# Reading a Loop-and-Strand Site: A Small Helical Binder on a YtkA-like Domain

The target is a YtkA-like domain-containing protein from the bacterium *Silvibacterium bohemicum*; the sequence used may be one domain of it.

Target sequence: MVNASLLLLAEALAMTACHRTRPIDDAGISIQQRITPQPPRVGPASVAIQLSDAAARPVEAVRITVEADMSHPGMSPVFAEARKEKPGDYLATLNLNMGGDWVVLTHVELPGGKKLERQMDLRGVASR

The site has two parts. One is a loop, Ser71 to Ser76, with Pro73 near its middle. The other is a face of neighboring strands, where nonpolar residues (Met70, Trp102, Val103, Leu105) sit among charged ones (Glu67, Asp69, Asp101, Glu117, Asp121, Arg123).

The binder is a 63-residue helical minibinder. Its helix 2 lay along the loop, helix 3 crossed the strands, and helix 4 touched both.

Starting binder: MEELLEFLIRQLEQGKGDHEETYKAYAELKEEAEKGNPELKEKLFELFKKYRKKFREIFKKNQ

Computed backbone of the complex, before any changes:
């Protein structure tokens, strides 16, 4: 029996979202991201990425690259390639090498050469 | 400290501000924010996000 509790959590999240607005690029594609662990800490971090269209159907990407930019002066970005887990679902592993505040950018290349970008905050990475 | 923050903002808004002066201002403000100024910390992070591409260029020259 597949996780009934997962389905309930998804429904509860939808009920609390209230405005139901999804971040959608010009291509009509939603890019959703979850980063674990939470709270974040120095070391490997998993970035789960979901691509879907306006009808909530999975979207295939040619390539997904995740970039993390560190806000500390003079620091270089960190990069990871995402791998496909199933249609529309991708996973990348970032190696966060410093505690503090980061900006995470997901770069998506679609068939036909269109490129999309989605930015999110990753605050308070612990220095452990 | 507010004068330095205003200077930083003007440098970022110019689009062609001096990278070395912009870096020095940002670094000094970050050091002050880490001493326990959460309002400044939030302002600096918002600027970092807004001008991310410019900060990437500024940081690249100082690697």
């Amino acid at each position: 029996m597949v996780n009934a509790s997962l389905l309930l959590l998804a429904e509860a999240l939808a009920m609390t979202a209230c405005h139901r607005t999804r971040p959608i690029d010009d291509a009509g594609i939603s890019i959703q991201q979850r980063i674990t662990p939470q709270p974040p800490r120095v070391g490997p971090a998993s970035v789960a990425i979901q691509l879907s269209d306006a009808a909530a159907r999975p979207v295939e990407a040619v390539r997904i690259t995740v970039e993390a930019d560190m806000s500390h002066p003079g620091m270089s970005p960190v990069f990871a390639e995402a791998r496909k887990e199933k249609p529309g679902d991708y996973l990348a592993t970032l190696n966060l090498n410093m505690g503090g505040d980061w900006v995470v950018l997901t770069h998506v290349e679609l068939p036909g050469g269109k490129k999309l970008e989605r930015q999110m905050d990753l605050r308070g990475v612990a220095s452990r | 400290m507010e004068e330095l923050l205003e200077f930083l903002i003007r440098q970022l808004e110019q689009g062609k501000g001096d990278h070395e002066e912009t870096y020095k201002a940002y670094a000094e403000l970050k050091e002050e924010a880490e001493k326990g100024n959460p309002e400044l910390k939030e302002k600096l992070f918002e600027l970092f996000k807004k001008y991310r591409k410019k900060f990437r260029e500024i940081f690249k020259k100082n690697q």

Mutations were tried one per round, each on the best design so far, called the current lead. Every structure and every change in binding described here was computed by a structure prediction model; nothing was measured in a laboratory.

## The loop and the center of the strands

The first round took Ala27Tyr, on helix 2 of the binder. Ala27 was a small side chain resting against the target's Pro73. Against the target, the Ala27Tyr variant was predicted to perform worse than the current lead, which therefore stayed unchanged. Tyr27 still touched Pro73, so the contacts do not explain the loss.

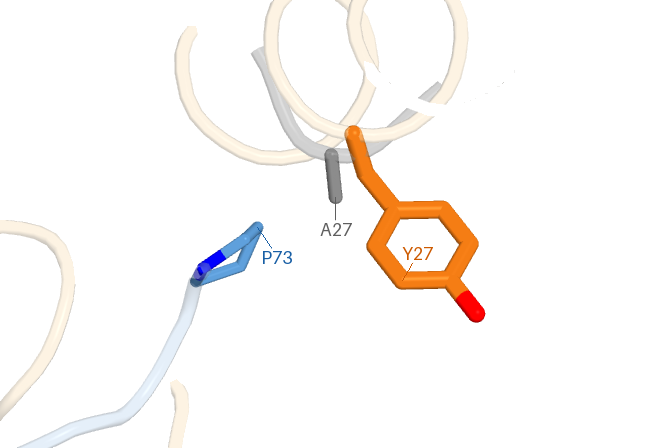
Close-up of Ala27Tyr, with the old side chain in gray, the new one in orange and the target's Pro73 in blue. Dashes in these pictures mark polar contacts in a single prediction; only those that persist from model to model count as bonds in the text.

The next round moved to helix 3 with Phe45Gly. Phe45 sat over the strands, its ring against Asp101, Trp102, Val103, Asp121 and Arg123, and it also reached Ser71. Judged against the current lead, the Phe45Gly variant's predicted hold on the target was far looser, and the mutation was dropped. The model settled on no reliable bound arrangement, so no new contacts can be read. Glycine has no side chain, and the likely cause is the loss of the whole aromatic surface.

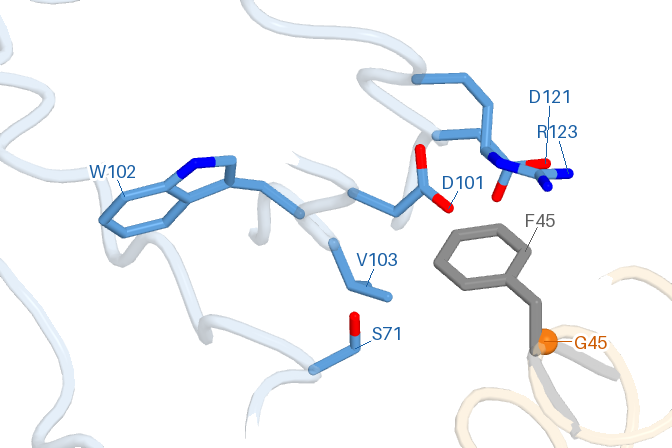
Close-up of Phe45Gly, laid onto the earlier design's pose, with the target's Ser71, Asp101, Trp102, Val103, Asp121 and Arg123.

## The Phe59 position on helix 4

Phe59 of the binder lay against the loop, touching His72, Pro73 and Gly74. The mutation Phe59Asp put a short, negatively charged side chain there. The variant was built from the current lead and, toward the target, was predicted to be the weaker binder; the lead stood. Asp59 kept only Gly74, adding a hydrogen bond to its backbone. Nearby, Tyr26 now hydrogen-bonded to Ser71 itself instead of its backbone, and Lys30 gained a hydrogen bond to that backbone. These polar gains probably could not replace the nonpolar ring beside Pro73.

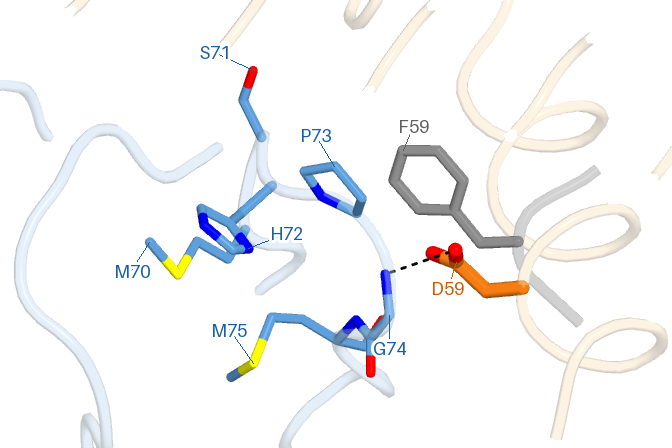
Close-up of Phe59Asp, with the target's Met70, Ser71, His72, Pro73, Gly74 and Met75.

Phe59Tyr was a much gentler mutation at the same place, keeping the ring and adding a hydroxyl. Swapped into the current lead, it was predicted to impair binding to the target, and it was not kept. Tyr59 touched Pro73 but no longer His72 or Gly74. The added polar group may have suited this nonpolar contact poorly.

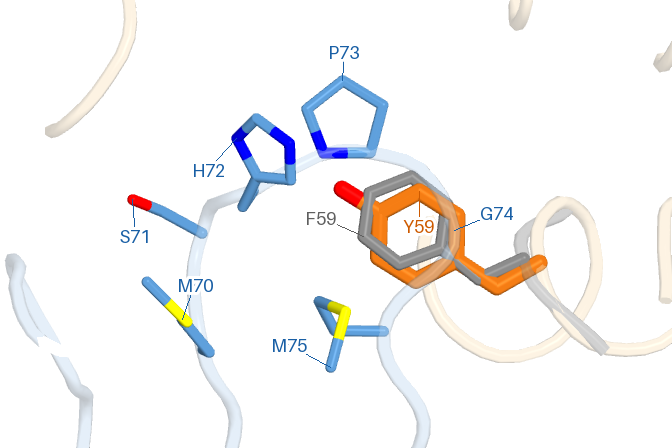
Close-up of Phe59Tyr, with the old binder laid onto the new pose and the target's Met70, Ser71, His72, Pro73, Gly74 and Met75.

Phe59Met kept the nonpolar character but gave up the ring. After this mutation, the binder was predicted to bind far more loosely, and the lead was again retained. Met59 made only faint contact with His72, Pro73 and Met75, and the binder's Tyr23 lost its contact with Gly74. A plausible reading is that this spot needs an aromatic surface, not just a nonpolar one.

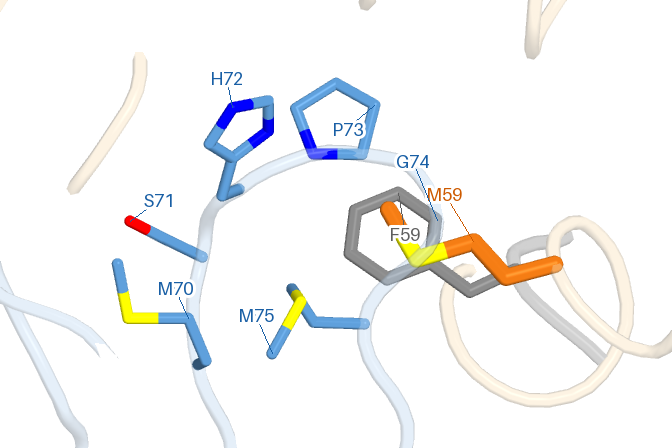
Close-up of Phe59Met, with the target's Met70, Ser71, His72, Pro73, Gly74 and Met75.

## The strand edge: Arg52 and Lys49

Farther along the strands, Arg52 on helix 4 formed a salt bridge with the target's Asp69 and lay against Asp69 and Leu105. The mutation was Arg52Ile, which traded charge for a branched nonpolar side chain. The binder bearing Arg52Ile was predicted to engage the target more tightly than the current lead did, and it became the new lead. Ile52 touched Asp69, Leu105 and now Val103. Nonpolar contact with Val103 and Leu105 probably outweighed the lost salt bridge.

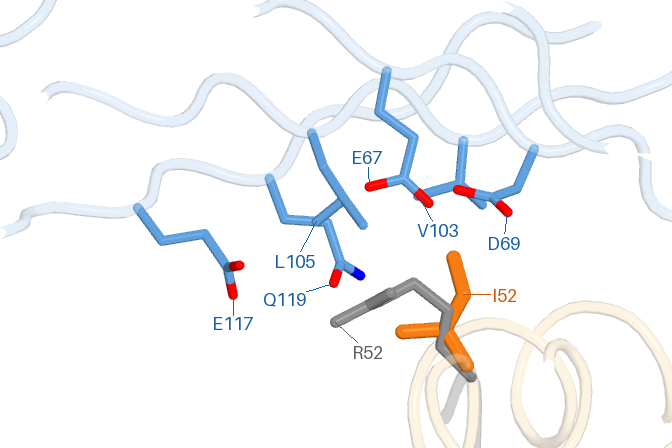
Close-up of Arg52Ile, with the target's Glu67, Asp69, Val103, Leu105, Glu117 and Gln119.

On helix 3, Lys49 made a salt bridge with the target's Asp121 and touched both Asp121 and Val103. The mutation Lys49Arg exchanged one positive side chain for another. Against the target, the variant was predicted to perform better than the current lead, and Arg49 was carried forward together with Ile52. It kept the salt bridge and the contact with Asp121, let go of Val103, and made a hydrogen bond to Gln119 through its own backbone. Arginine's larger charged group may suit Asp121 better, though the contacts do not prove it.

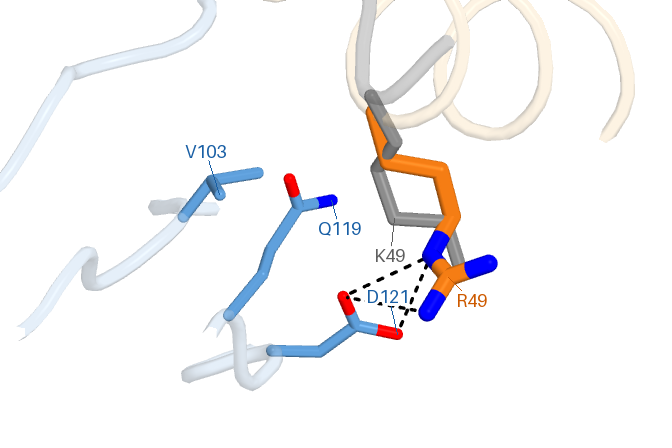
Close-up of Lys49Arg, with the target's Val103, Gln119 and Asp121.

## Helix 2 over the loop, and the phenylalanines of helix 3

Lys30, on helix 2, rested against Pro73 in the lead of that moment. The mutation was Lys30Phe. Judged against the current lead, the variant's predicted hold on the target was firmer, so Phe30 joined Ile52 and Arg49 in the new lead. Phe30 touched both His72 and Pro73, while Phe59 gained contact with Ser71. An aromatic ring is likely a better partner than a charged chain for Pro73 and His72.

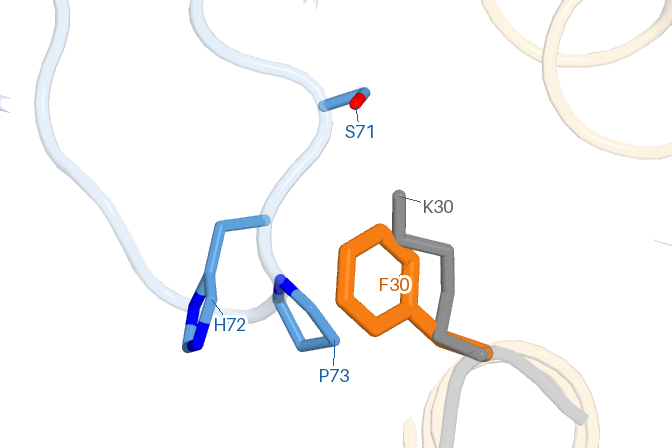
Close-up of Lys30Phe, with the target's Ser71, His72 and Pro73.

Phe45 came up again, now as Phe45Arg. In this lead its ring lay against Asp101, Trp102, Val103, Asp121 and Arg123. The variant was built from the current lead and, toward the target, was predicted to be by far the weaker binder; Phe45 stayed. Arg45 formed a salt bridge with Asp101 but sat close to Arg123, which has the same charge, and contact with Trp102 and Val103 was gone. One new salt bridge probably could not repay that loss.

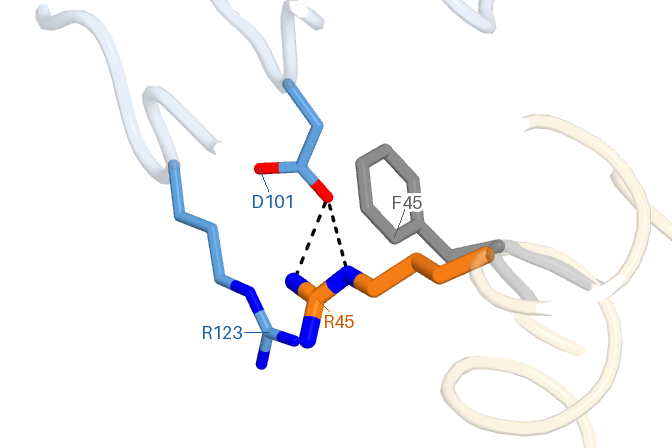
Close-up of Phe45Arg, with the old binder laid onto the new pose and the target's Asp101 and Arg123.

Phe48, one helical turn from Phe45, touched Asp69, Met70, Ser71 and Val103. The mutation Phe48Leu kept it nonpolar but made it smaller. Swapped into the current lead, it was predicted to impair binding to the target, and it was set aside. Leu48 held on to Ser71 and Val103 but lost Asp69 and Met70. The binder's Arg49 also gave up its packing against Asp121 and came near the like-charged Arg123. Leucine's smaller surface is the likely cause.

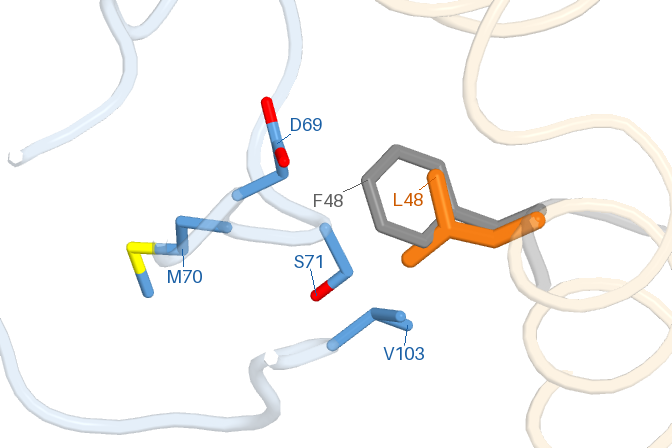
Close-up of Phe48Leu, with the target's Asp69, Met70, Ser71 and Val103.

## The loop revisited: Phe59, Tyr23 and Tyr26

By now Phe59 touched Ser71, His72, Pro73 and Gly74. Phe59Asn tested a small, polar, uncharged side chain. After this mutation, the binder was predicted to bind more loosely, and the lead did not change. Asn59 touched Gly74 and hydrogen-bonded to the backbone of Met75. Tyr23 exchanged its packing on Gly74 for a hydrogen bond to that residue's backbone, Phe45 lost Trp102, and Arg49 lost its packing against Asp121. As with aspartate, hydrogen bonding probably did not make up for the missing ring.

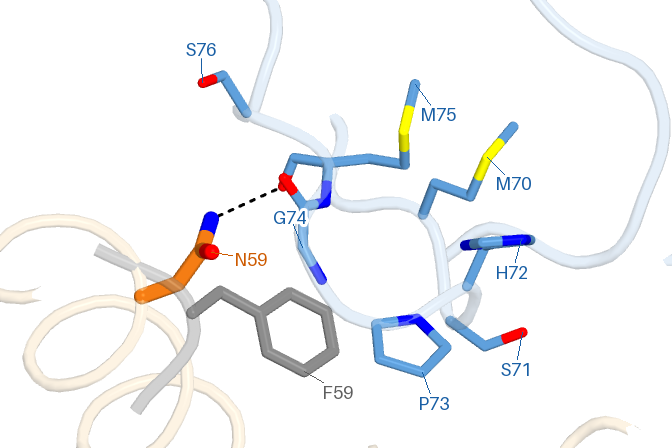
Close-up of Phe59Asn, with the target's Met70, Ser71, His72, Pro73, Gly74, Met75 and Ser76.

Tyr23, on helix 2, lay against Pro73 and Gly74. The mutation was Tyr23Asp. The binder bearing it was predicted to engage the target less tightly than the current lead did, so Tyr23 remained. Asp23 had only a glancing contact with Gly74; Tyr26 gained Ser71, while Phe59 lost it. A short charged side chain likely offers Pro73 too little nonpolar surface.

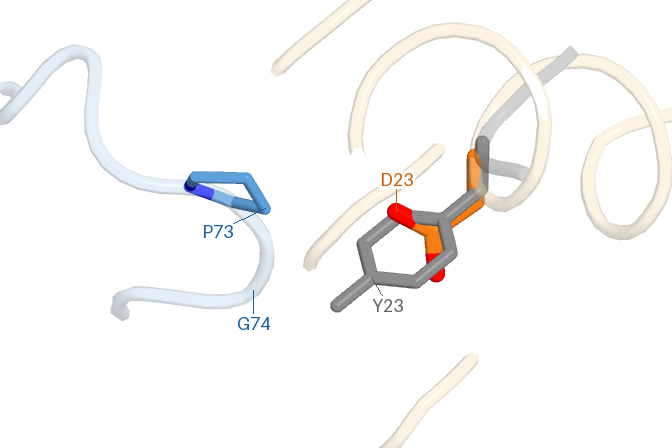
Close-up of Tyr23Asp, with the target's Pro73 and Gly74.

Phe59Trp then placed a larger aromatic side chain against the loop. Against the target, the variant was predicted to perform worse than the current lead, and it was not adopted. Trp59 touched Gly74, Met75, Ser76 and Pro77 but no longer Ser71, His72 or Pro73. Its greater bulk may have kept it from the place phenylalanine filled.

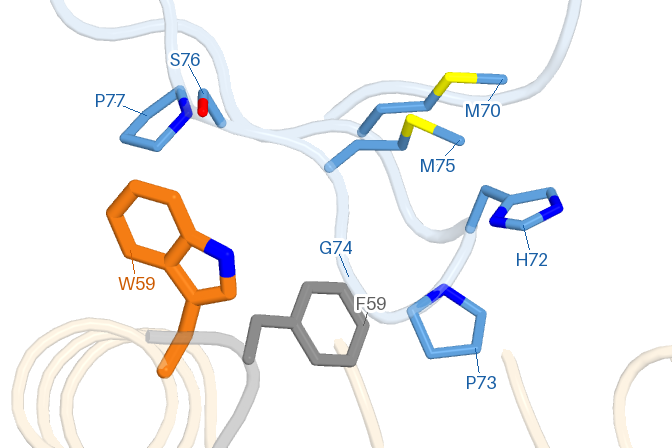
Close-up of Phe59Trp, with the target's Met70, His72, Pro73, Gly74, Met75, Ser76 and Pro77.

Tyr23Arg returned to helix 2 with a long, positively charged side chain in place of the ring against Pro73 and Gly74. Judged against the current lead, the variant's predicted hold on the target was looser, and the lead was kept. Arg23 found no lasting contact with the target, and Phe59 lost Ser71 and His72. The missing aromatic surface again seems the likeliest reason.

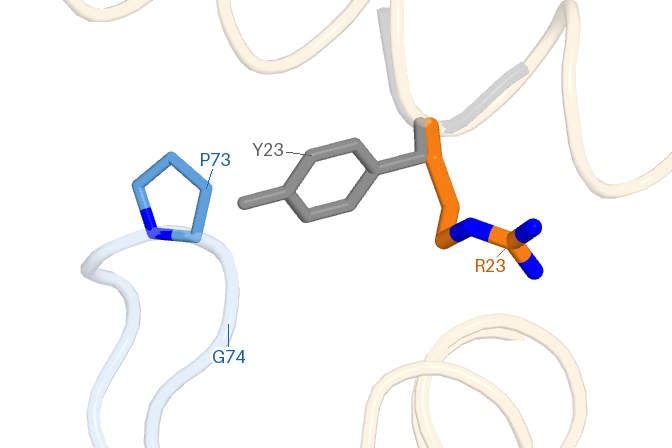
Close-up of Tyr23Arg, with the target's Pro73 and Gly74.

Tyr26, next to Ala27, touched Pro73 and hydrogen-bonded to the backbone of Ser71. The mutation was Tyr26Arg. The variant was built from the current lead and, toward the target, was predicted to be much the weaker binder; Tyr26 stayed. Arg26 kept both contacts, so its own contacts do not explain so large a drop. Around it, however, Ala27 lost Pro73 and Phe59 lost Ser71 and His72, which may account for part of it.

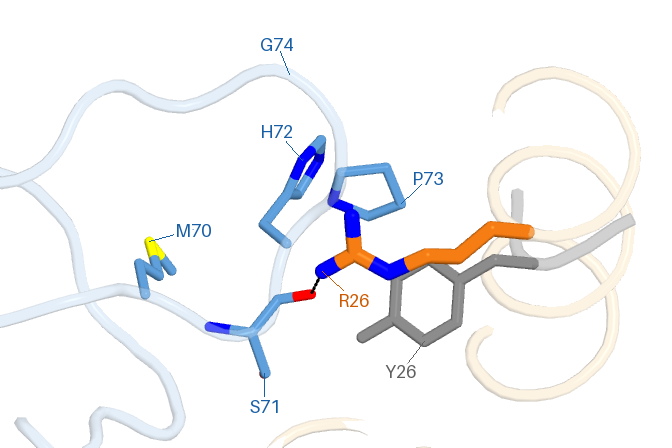
Close-up of Tyr26Arg, with the target's Met70, Ser71, His72, Pro73 and Gly74.

## Strand center and loop edge

Phe45Glu put a negative charge where the ring had covered Asp101, Trp102, Val103, Asp121 and Arg123. Swapped into the current lead, it was predicted to impair binding to the target severely, and it was rejected. Glu45 hydrogen-bonded to Ser71 but lay against Asp101, a like charge. Elsewhere, Arg49 gained Val103 but came close to Arg123, Glu42 lost its salt bridge with Arg123, and Tyr23 and Phe59 both lost Gly74. Lost aromatic contact and repulsion from Asp101 probably both contributed.

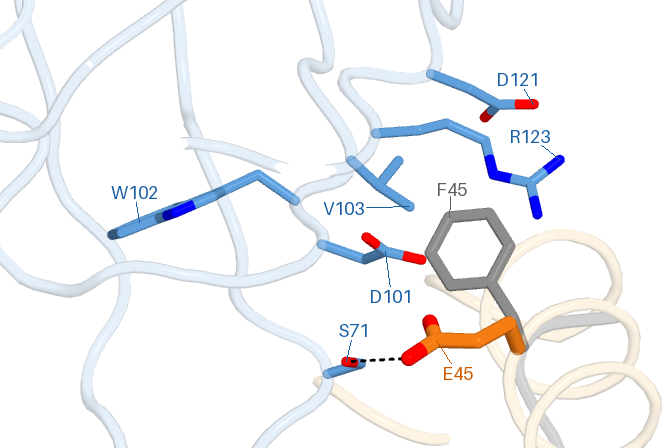
Close-up of Phe45Glu, with the target's Ser71, Asp101, Trp102, Val103, Asp121 and Arg123.

Ala27Arg went back to the small residue beside Pro73. After this mutation, the binder was predicted to bind about as before, so the lead was left as it was. Arg27 touched Pro73, just as Ala27 had, which fits the unchanged result. It does not show why tyrosine, with the same contact, fared worse.

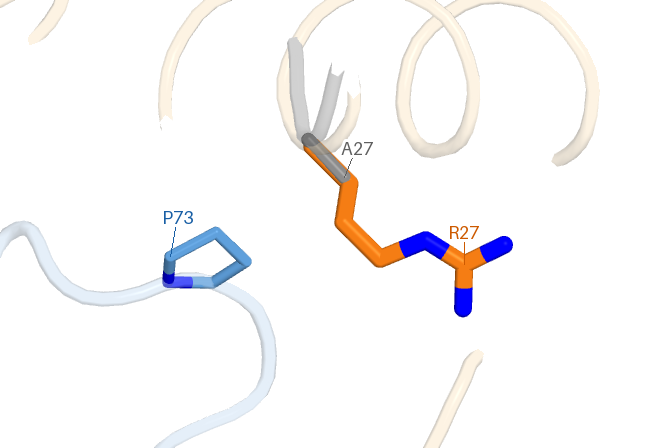
Close-up of Ala27Arg, with the target's Pro73.

## The finished interface

The best design overall carried three mutations: Lys30Phe, Lys49Arg and Arg52Ile. It was predicted to bind far better than the starting binder, and its modelled interface was a confident one. Besides the contacts already described, Lys53 formed a salt bridge with Glu117, Arg56 with Glu67, and Glu42 with Arg123, while Gln63 hydrogen-bonded to Ser76.

Final binder: MEELLEFLIRQLEQGKGDHEETYKAYAELFEEAEKGNPELKEKLFELFRKYIKKFREIFKKNQ

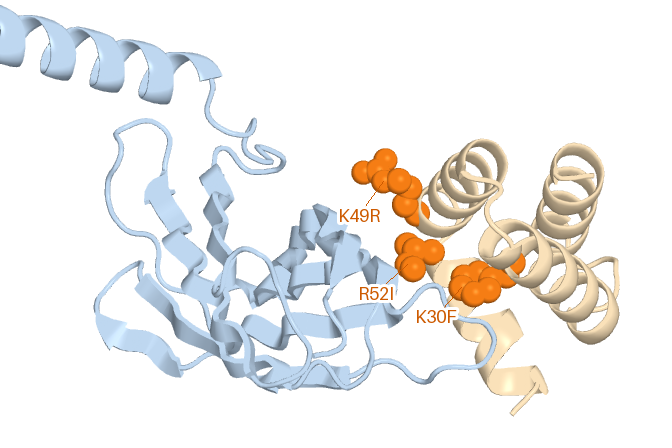
The whole final complex, with the target in pale blue, the binder in pale orange and the side chains that differ from the start as orange spheres.

## What this target wants from a binder

Around Pro73, the predictions favor aromatic side chains: tyrosine at 23 and 26, phenylalanine at 30 and 59. Position 59 was the most closely examined, and phenylalanine was preferred there to tyrosine, tryptophan, methionine, asparagine and aspartate. Position 27 accepted alanine or arginine equally, but not tyrosine, for reasons the contacts leave open.

Over the strands, the predictions favor phenylalanine at 45, where glycine, arginine and glutamate all cost a great deal, and phenylalanine over leucine at 48. At 52, isoleucine beside Val103 and Leu105 was favored over a salt bridge to Asp69.

Charge seems most useful at the rim. Arginine at 49, facing Asp121, was favored over lysine. Glu42, Lys53 and Arg56 also pair with opposite charges, but they were never mutated, so their worth is untested.

The predictions advise against putting charged or small polar groups in place of the central rings, even when they gain a hydrogen bond or salt bridge, and against assuming that a larger ring will fit where phenylalanine does.